# Fitting a helical minibinder to an Endozoicomonas methyltransferase

A tryptophan on a loop, beside a largely hydrophobic helical surface, marks the site on this Endozoicomonas methyltransferase. Facing it is a minibinder of 92 residues with three helices.

Target sequence: MAIIDILPSNLSGNVMELGCGWGHLIPMLREKYPDNKIEFWERSPIPATFTRVVYGIDVKRKDFFDANYSNAELIICYLFPDGMKRIETDIIPQLPKGCWVLTHTFSLSGRKPVQVIKADDLYKTPVYLYQIL

Starting binder: SPSPSAEAARAYAIYAALQEIAEMLEEEEEDSEDESEEEAAYYRMLRRRFRALLRRYRRLLRRYEEGEEDISDILEELQELLDAFPSQPAQV

A model of the two together, with the target as the first chain:
Amino acid sequence: MAIIDILPSNLSGNVMELGCGWGHLIPMLREKYPDNKIEFWERSPIPATFTRVVYGIDVKRKDFFDANYSNAELIICYLFPDGMKRIETDIIPQLPKGCWVLTHTFSLSGRKPVQVIKADDLYKTPVYLYQIL
Amino acid sequence: SPSPSAEAARAYAIYAALQEIAEMLEEEEEDSEDESEEEAAYYRMLRRRFRALLRRYRRLLRRYEEGEEDISDILEELQELLDAFPSQPAQV
Repeated sequence: MAIIDILPSNLSGNVMELGCGWGHLIPMLREKYPDNKIEFWERSPIPATFTRVVYGIDVKRKDFFDANYSNAELIICYLFPDGMKRIETDIIPQLPKGCWVLTHTFSLSGRKPVQVIKADDLYKTPVYLYQIL
Repeated sequence: SPSPSAEAARAYAIYAALQEIAEMLEEEEEDSEDESEEEAAYYRMLRRRFRALLRRYRRLLRRYEEGEEDISDILEELQELLDAFPSQPAQV
């Protein structure tokens, strides 16, 4: 089962990738959400430059802890464990009711996922899907 | 769909950006005296892969410049090369 298959359909609000890195998820996100506003956040200048040029997109170079989450419908993050703890403490409480959160590799320790899948890669990497109730 | 001249301009703009990134990575090597052994190994790998990426990218552009392939075919190979670049978790 692929990540694109568990992502929610028919979103009308903002999709936000927090820490898009070198842009490896961008082709999939653009395929799934061709008509949505998708924000890509990456603070590190080197990966952000690569991603902006290679995929032809705007990359927000600011701290995503300062972003406006009031219209978020889907959050996607693949962060190191310390970053995941900060997300759970500082961002998750801001998310609107019904917002989806997808995490790659690392879970939100204080929440029960709606769905867990194994990515179709060599290592069967876990991907977690949550919904804010 | 973009025109062939726009496609070529994009391919060269990407090449220029890759050259800038490679230069940035070389500058980090010169300035990074206290990085951990793990960080040092990561940046060495990244520099090596970027140098290889630049060489391969330039070789593909040369095939186009010499009339050996159409820009459309080269773009597919260029995109496959870029997409093979490794991913890592993002920094907070």

All structures and outcomes here are computed predictions, and real binding may differ.

At the start, binder helix 1 lies along target I46, T49, F50, V53 and V54. Helix 2 meets target W22 and F50, and helix 3 runs past both toward target H24 and Y78. Each chain has its own F50. Every mutant carries one replacement in the binder and is compared with the reference, meaning the best design so far.

## Around target V53 and Y55

Problem: Is the A17→L mutant predicted to be better, worse or tied?

Solution: Worse. A17, on helix 1, rests against target V53, and with leucine the binder cannot be placed reliably. The larger side chain may not fit between the helices.

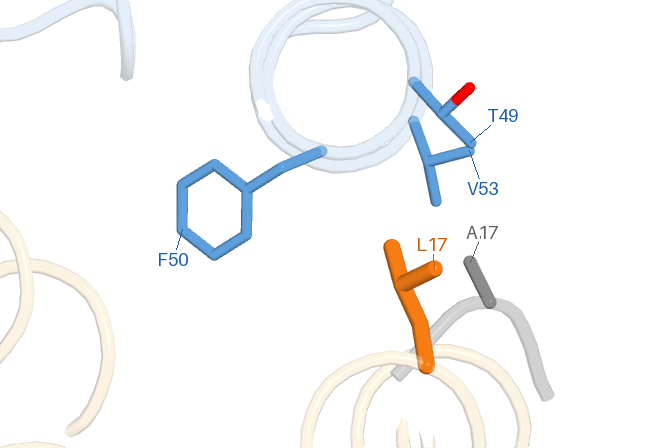
A17→L near target T49, F50 and V53, with the old side chain gray, the new one orange and target residues blue. Only one of the repeated predictions is pictured each time, with dashes for its possible hydrogen bonds; the discussion ignores those that don't recur across predictions.

Problem: Is Q79→Y expected to outperform the reference at binding?

Solution: No, it is expected to underperform. Q79, on helix 3, only grazes target Y55. The mutant has no dependable bound arrangement, so its contacts cannot show why the aromatic ring fares poorly.

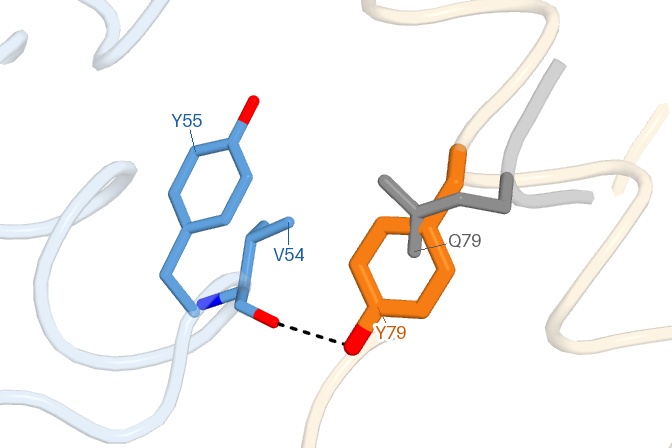
Q79→Y beside target V54 and Y55.

Problem: Could A13→Q boost predicted affinity?

Solution: No, it likely stays level. Alanine and glutamine both just brush target V53 from helix 1, suggesting a peripheral position. The starting design remains the reference.

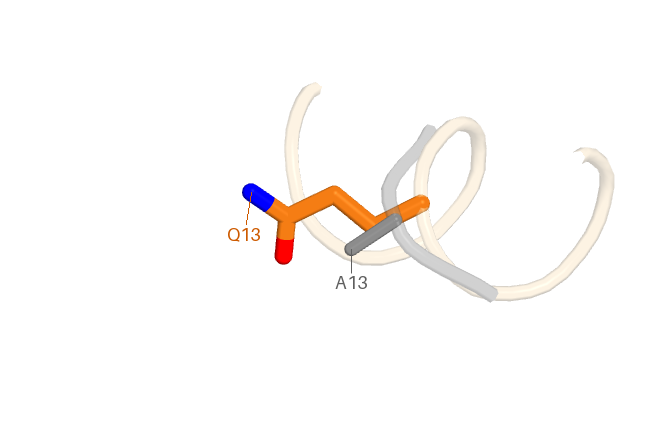
A13→Q, with no target residue near enough to be drawn.

## The target's W22 loop and the helices around it

Problem: Is modelled binding tighter or looser after P86→A?

Solution: Much tighter. P86, on helix 3, skims target W22, whereas alanine settles against target W22, H24 and Y55. Binder F85 also gains target F50, while binder F50, P89 and A90 lose target W22, L79 and G19, respectively.

Proline lacks the backbone NH needed for a helical hydrogen bond, so alanine may allow a more regular helix while staying small enough to sit close. This mutant becomes the reference.

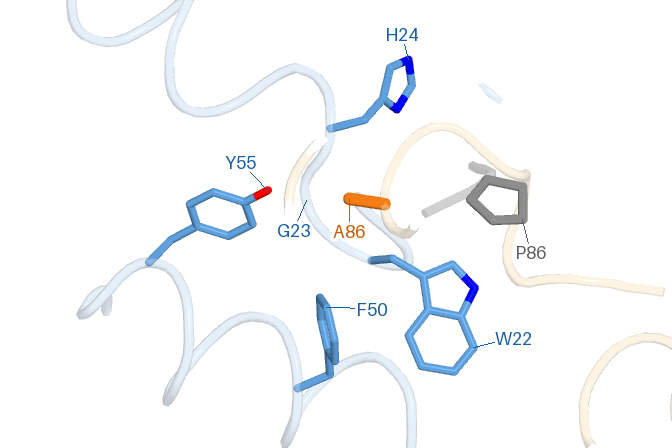
P86→A among target W22, G23, H24, F50 and Y55, with the old binder laid onto the new pose.

Problem: Does M45→I retain less predicted affinity than the reference?

Solution: No, it holds more. Neither side chain at this helix 2 position keeps contact with the target, but binder F50 regains target W22. The effect may be indirect, through the seating of helix 2. I45 is carried forward.

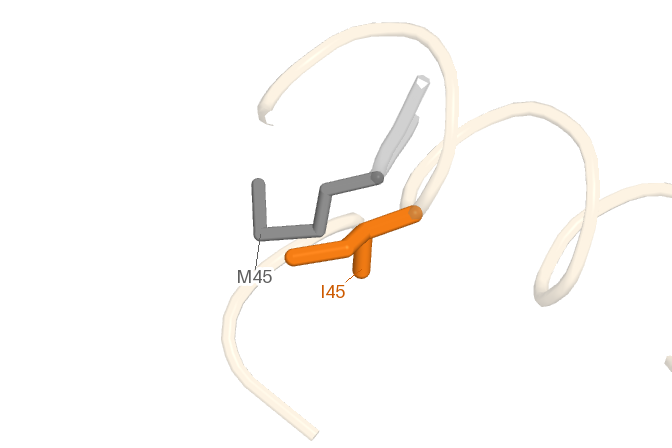
M45→I, with no target residue within drawing range.

Problem: Would you expect binder F50→M to be a gain or a loss for binding?

Solution: Seemingly a wash. The helix 2 phenylalanine lies against target W22 and F50, while methionine hardly reaches target F50. Binder A86 picks up target Y55, which may compensate. The reference keeps phenylalanine.

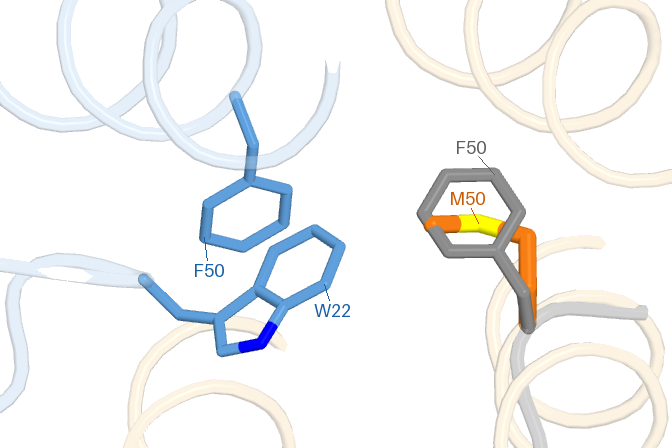
Binder F50→M beside target W22 and F50.

Problem: Does the prediction rate F85→H better, worse or tied?

Solution: Far worse. Either ring on helix 3 contacts target W22 and F50, and binder A86 and Q91 even gain target Y55 and F80, respectively. The likely cause is chemical: histidine is smaller and brings polar nitrogens into a hydrophobic spot, where they may lack hydrogen-bond partners.

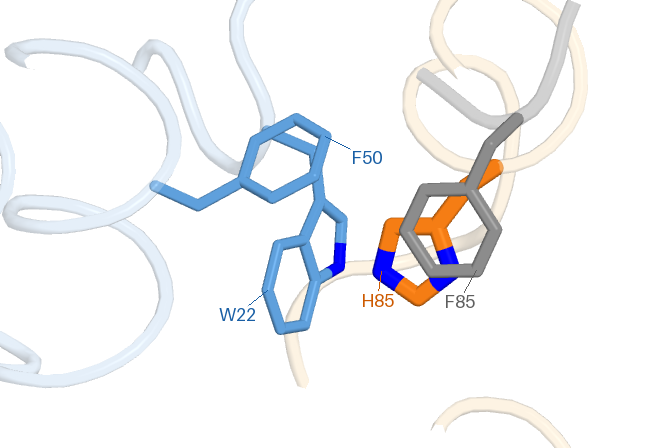
F85→H next to target W22 and F50.

## Facing target T49 and F50

Problem: Does I21→V outperform the reference in computed binding?

Solution: No, it underperforms. Both side chains on helix 1 meet target T49 and F50, and binder M24 gains target P45. Valine is one carbon smaller and probably fills the space less completely.

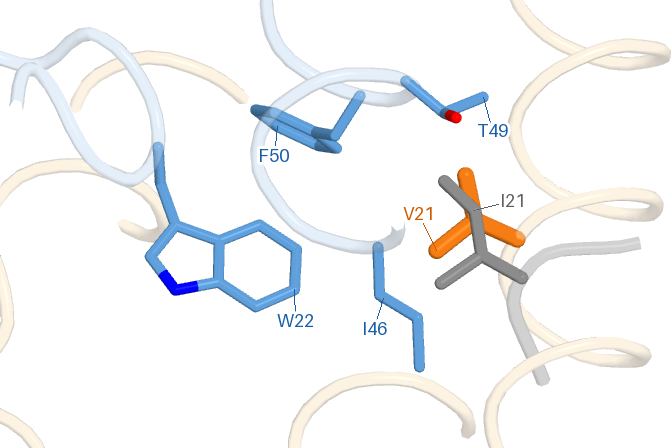
I21→V with target W22, I46, T49 and F50.

## The end of binder helix 3

Problem: Could S87→L strengthen predicted binding?

Solution: Yes, it likely does. Serine scarcely reaches target H24, while leucine lies against it. The binder shifts, and its A86, P89 and Q91 gain target Y55, Y78 and F80, respectively. Both the added nonpolar surface and the shift may contribute. L87 joins the reference.

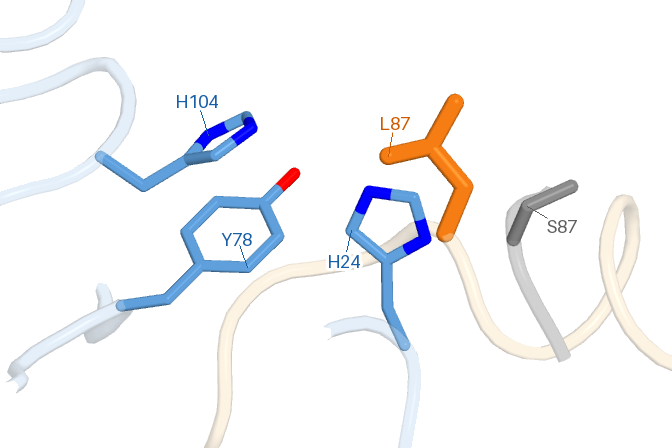
S87→L near target H24, Y78 and H104.

Problem: Should we expect tighter or looser binding after P89→M?

Solution: Tighter. Proline contacts target Y78, L79, F80 and F106, and methionine trades them all for target W22. Binder I21 gains target I46 and binder A90 gains target H24, while binder A86 and Q91 release target Y55 and F80.

A flexible, sulfur-containing side chain suits an indole ring, and removing proline may also steady the helix. This mutant is the new reference.

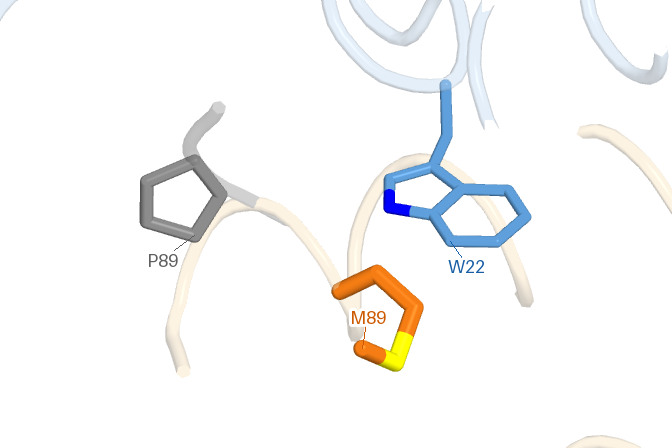
P89→M beside target W22, with the old binder superimposed on the new pose.

## Between target F50 and V54

Problem: Is L82→E predicted to retain less affinity than the reference?

Solution: Yes, it retains less. Leucine on helix 3 spans target F50 and V54, but glutamate keeps only V54. Binder I14 and I21 also lose target V54 and I46, respectively. Burying a charge against this nonpolar surface is probably costly.

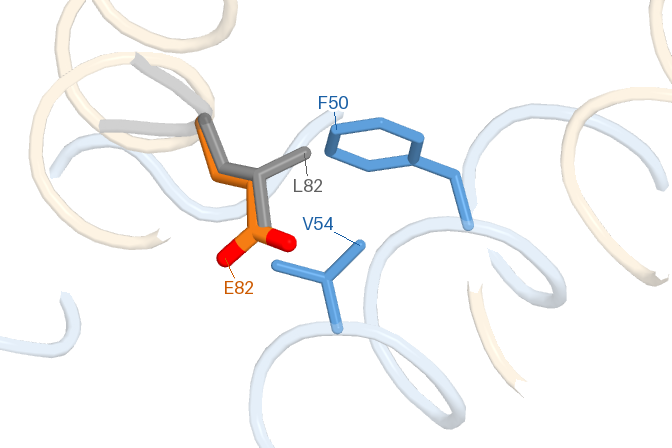
L82→E with target F50 and V54.

## Along binder helices 1 and 2

Problem: Would you call Y43→W a gain or a loss for modelled binding?

Solution: Seemingly neither. Neither ring makes lasting contact with the target from helix 2. Binder I21 loses target I46 at no evident cost, and tyrosine stays.

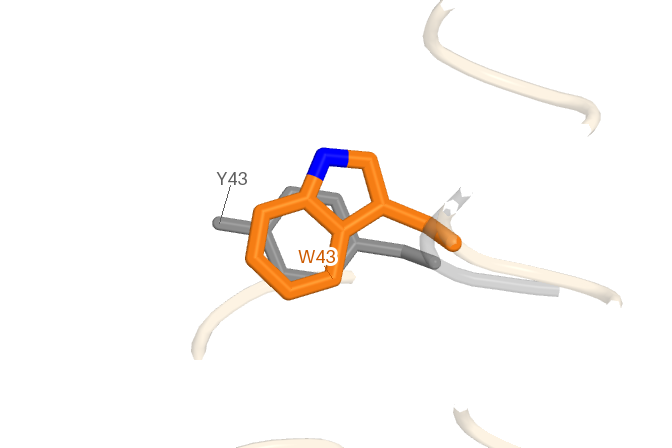
Y43→W, with no target residue close enough to appear.

Problem: Which predicted label fits A6→E: better, worse or tie?

Solution: Tie. Early in helix 1, neither alanine nor glutamate steadily engages the target, so the charge presumably stays in water. The reference is unchanged.

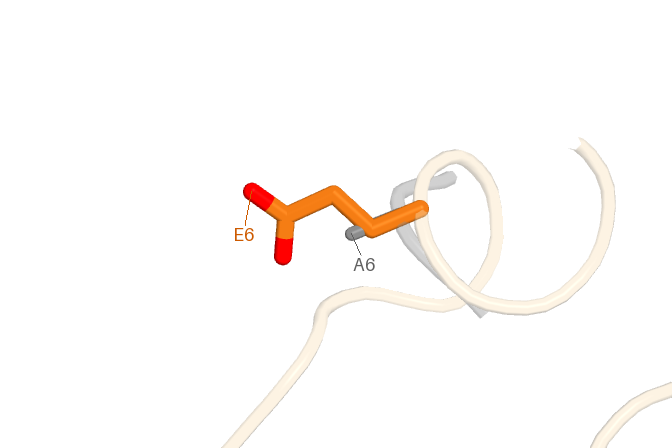
A6→E, with no target residue near enough to show.

Problem: Made on the present reference, is I21→V expected to outperform it?

Solution: No, it underperforms again. Isoleucine now contacts target I46 and F50, whereas valine meets T49 and F50. Binder I14 loses target V54, although binder M24 and A90 gain target P45 and Y78. The same outcome in two backgrounds suggests that isoleucine's extra carbon matters.

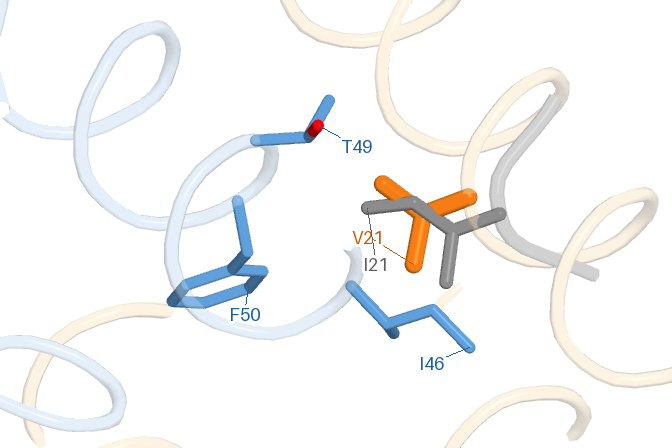
I21→V beside target I46, T49 and F50.

## Across target W22, H24 and F50

Problem: Could M89→I raise computed affinity?

Solution: No, it likely lowers it. Both residues touch target W22, but binder I21 loses target I46. Isoleucine is shorter and branches next to the backbone, so it may follow the indole surface less easily than methionine.

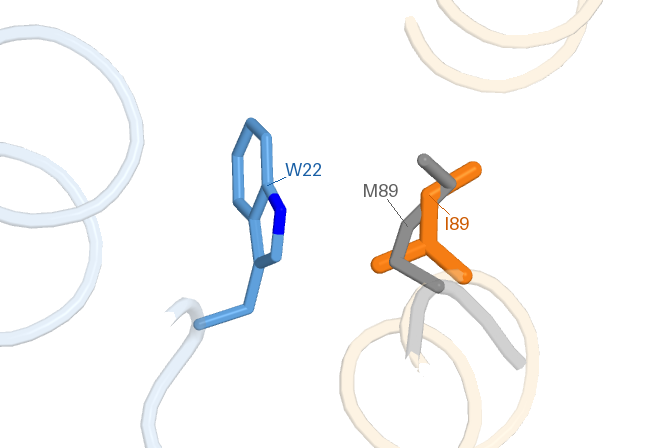
M89→I next to target W22.

Problem: Is predicted binding tighter or looser after A86→I?

Solution: Looser. Alanine nestles against target W22 and H24. Isoleucine keeps target H24 and adds F50 and Y55, but gives up W22, and the hydrogen bond from binder D83 to target Y55 disappears. Its bulk probably disturbs a close fit.

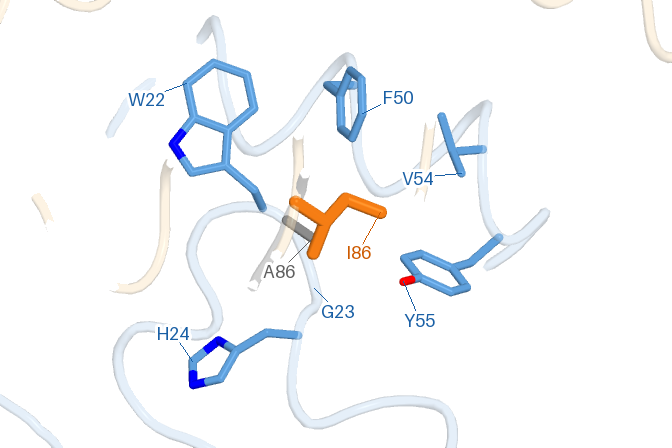
A86→I among target W22, G23, H24, F50, V54 and Y55.

Problem: Does binder F50→M retain less modelled affinity than the present reference?

Solution: No, it retains about the same. Phenylalanine touches target F50, and methionine has no persistent target contact. This second tie suggests that the ring contributes little, though the reference keeps it.

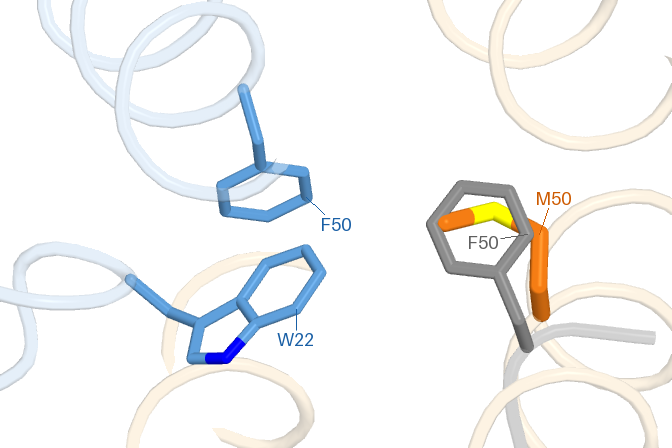
Binder F50→M with target W22 and F50.

Problem: In your view, is A90→M a predicted gain or loss for binding?

Solution: Seemingly a loss. Alanine, at the end of helix 3, sits against target H24, and methionine additionally reaches target Y78 and H104. These contacts do not explain the decline.

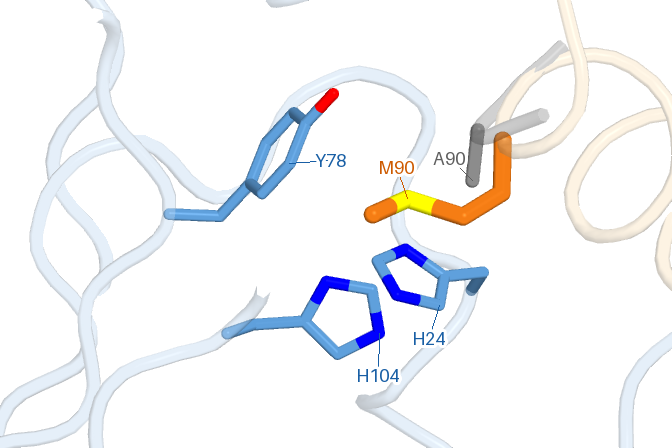
A90→M near target H24, Y78 and H104.

## The whole interface

The best design overall is M45→I/P86→A/S87→L/P89→M. It is predicted to bind far better than the start, with a confidently modelled interface.

Final binder: SPSPSAEAARAYAIYAALQEIAEMLEEEEEDSEDESEEEAAYYRILRRRFRALLRRYRRLLRRYEEGEEDISDILEELQELLDAFALQMAQV

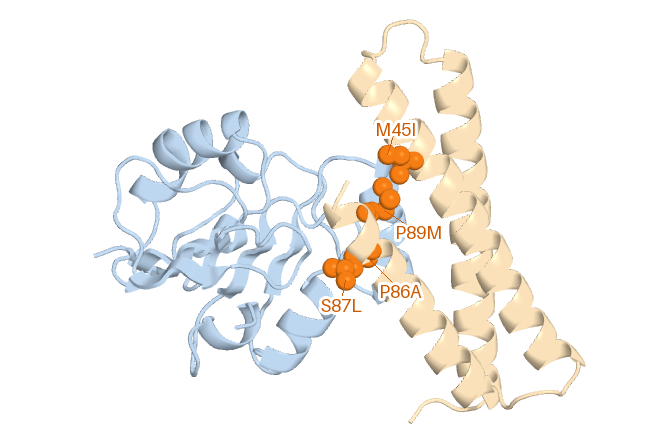
The final complex, with the target pale blue, the binder pale orange and the side chains that differ from the start as orange spheres.

The predictions favor a mostly nonpolar face covering target W22 and F50. On binder helix 1, I14, A17, L18, I21, M24 and L25 line the surface formed by target I46, F50, V53 and V54. Small alanine is preferred to leucine at position 17, and isoleucine to valine at 21. Binder R10 hydrogen-bonds to the backbone of target V54, binder D83 hydrogen-bonds to target Y55, and binder L46 meets target W22, though none of these three is tested by replacement.

On binder helix 3, the predictions favor hydrophobic leucine at 82, a nonpolar aromatic ring at 85, helix-friendly alanine at 86, flexible methionine at 89 and a small side chain at 90. They also favor binder L87 and I45, although neither is among the final design's steady contacts. Binder positions 6, 13, 43 and 50 tolerate the replacements tried.

Above all, the predictions argue against a polar ring at binder position 85 and proline at 86. They also disfavor a negative charge at 82, proline or isoleucine at 89, tyrosine at 79, and added bulk at 17, 86 or 90, even where the larger side chain reaches more of the target.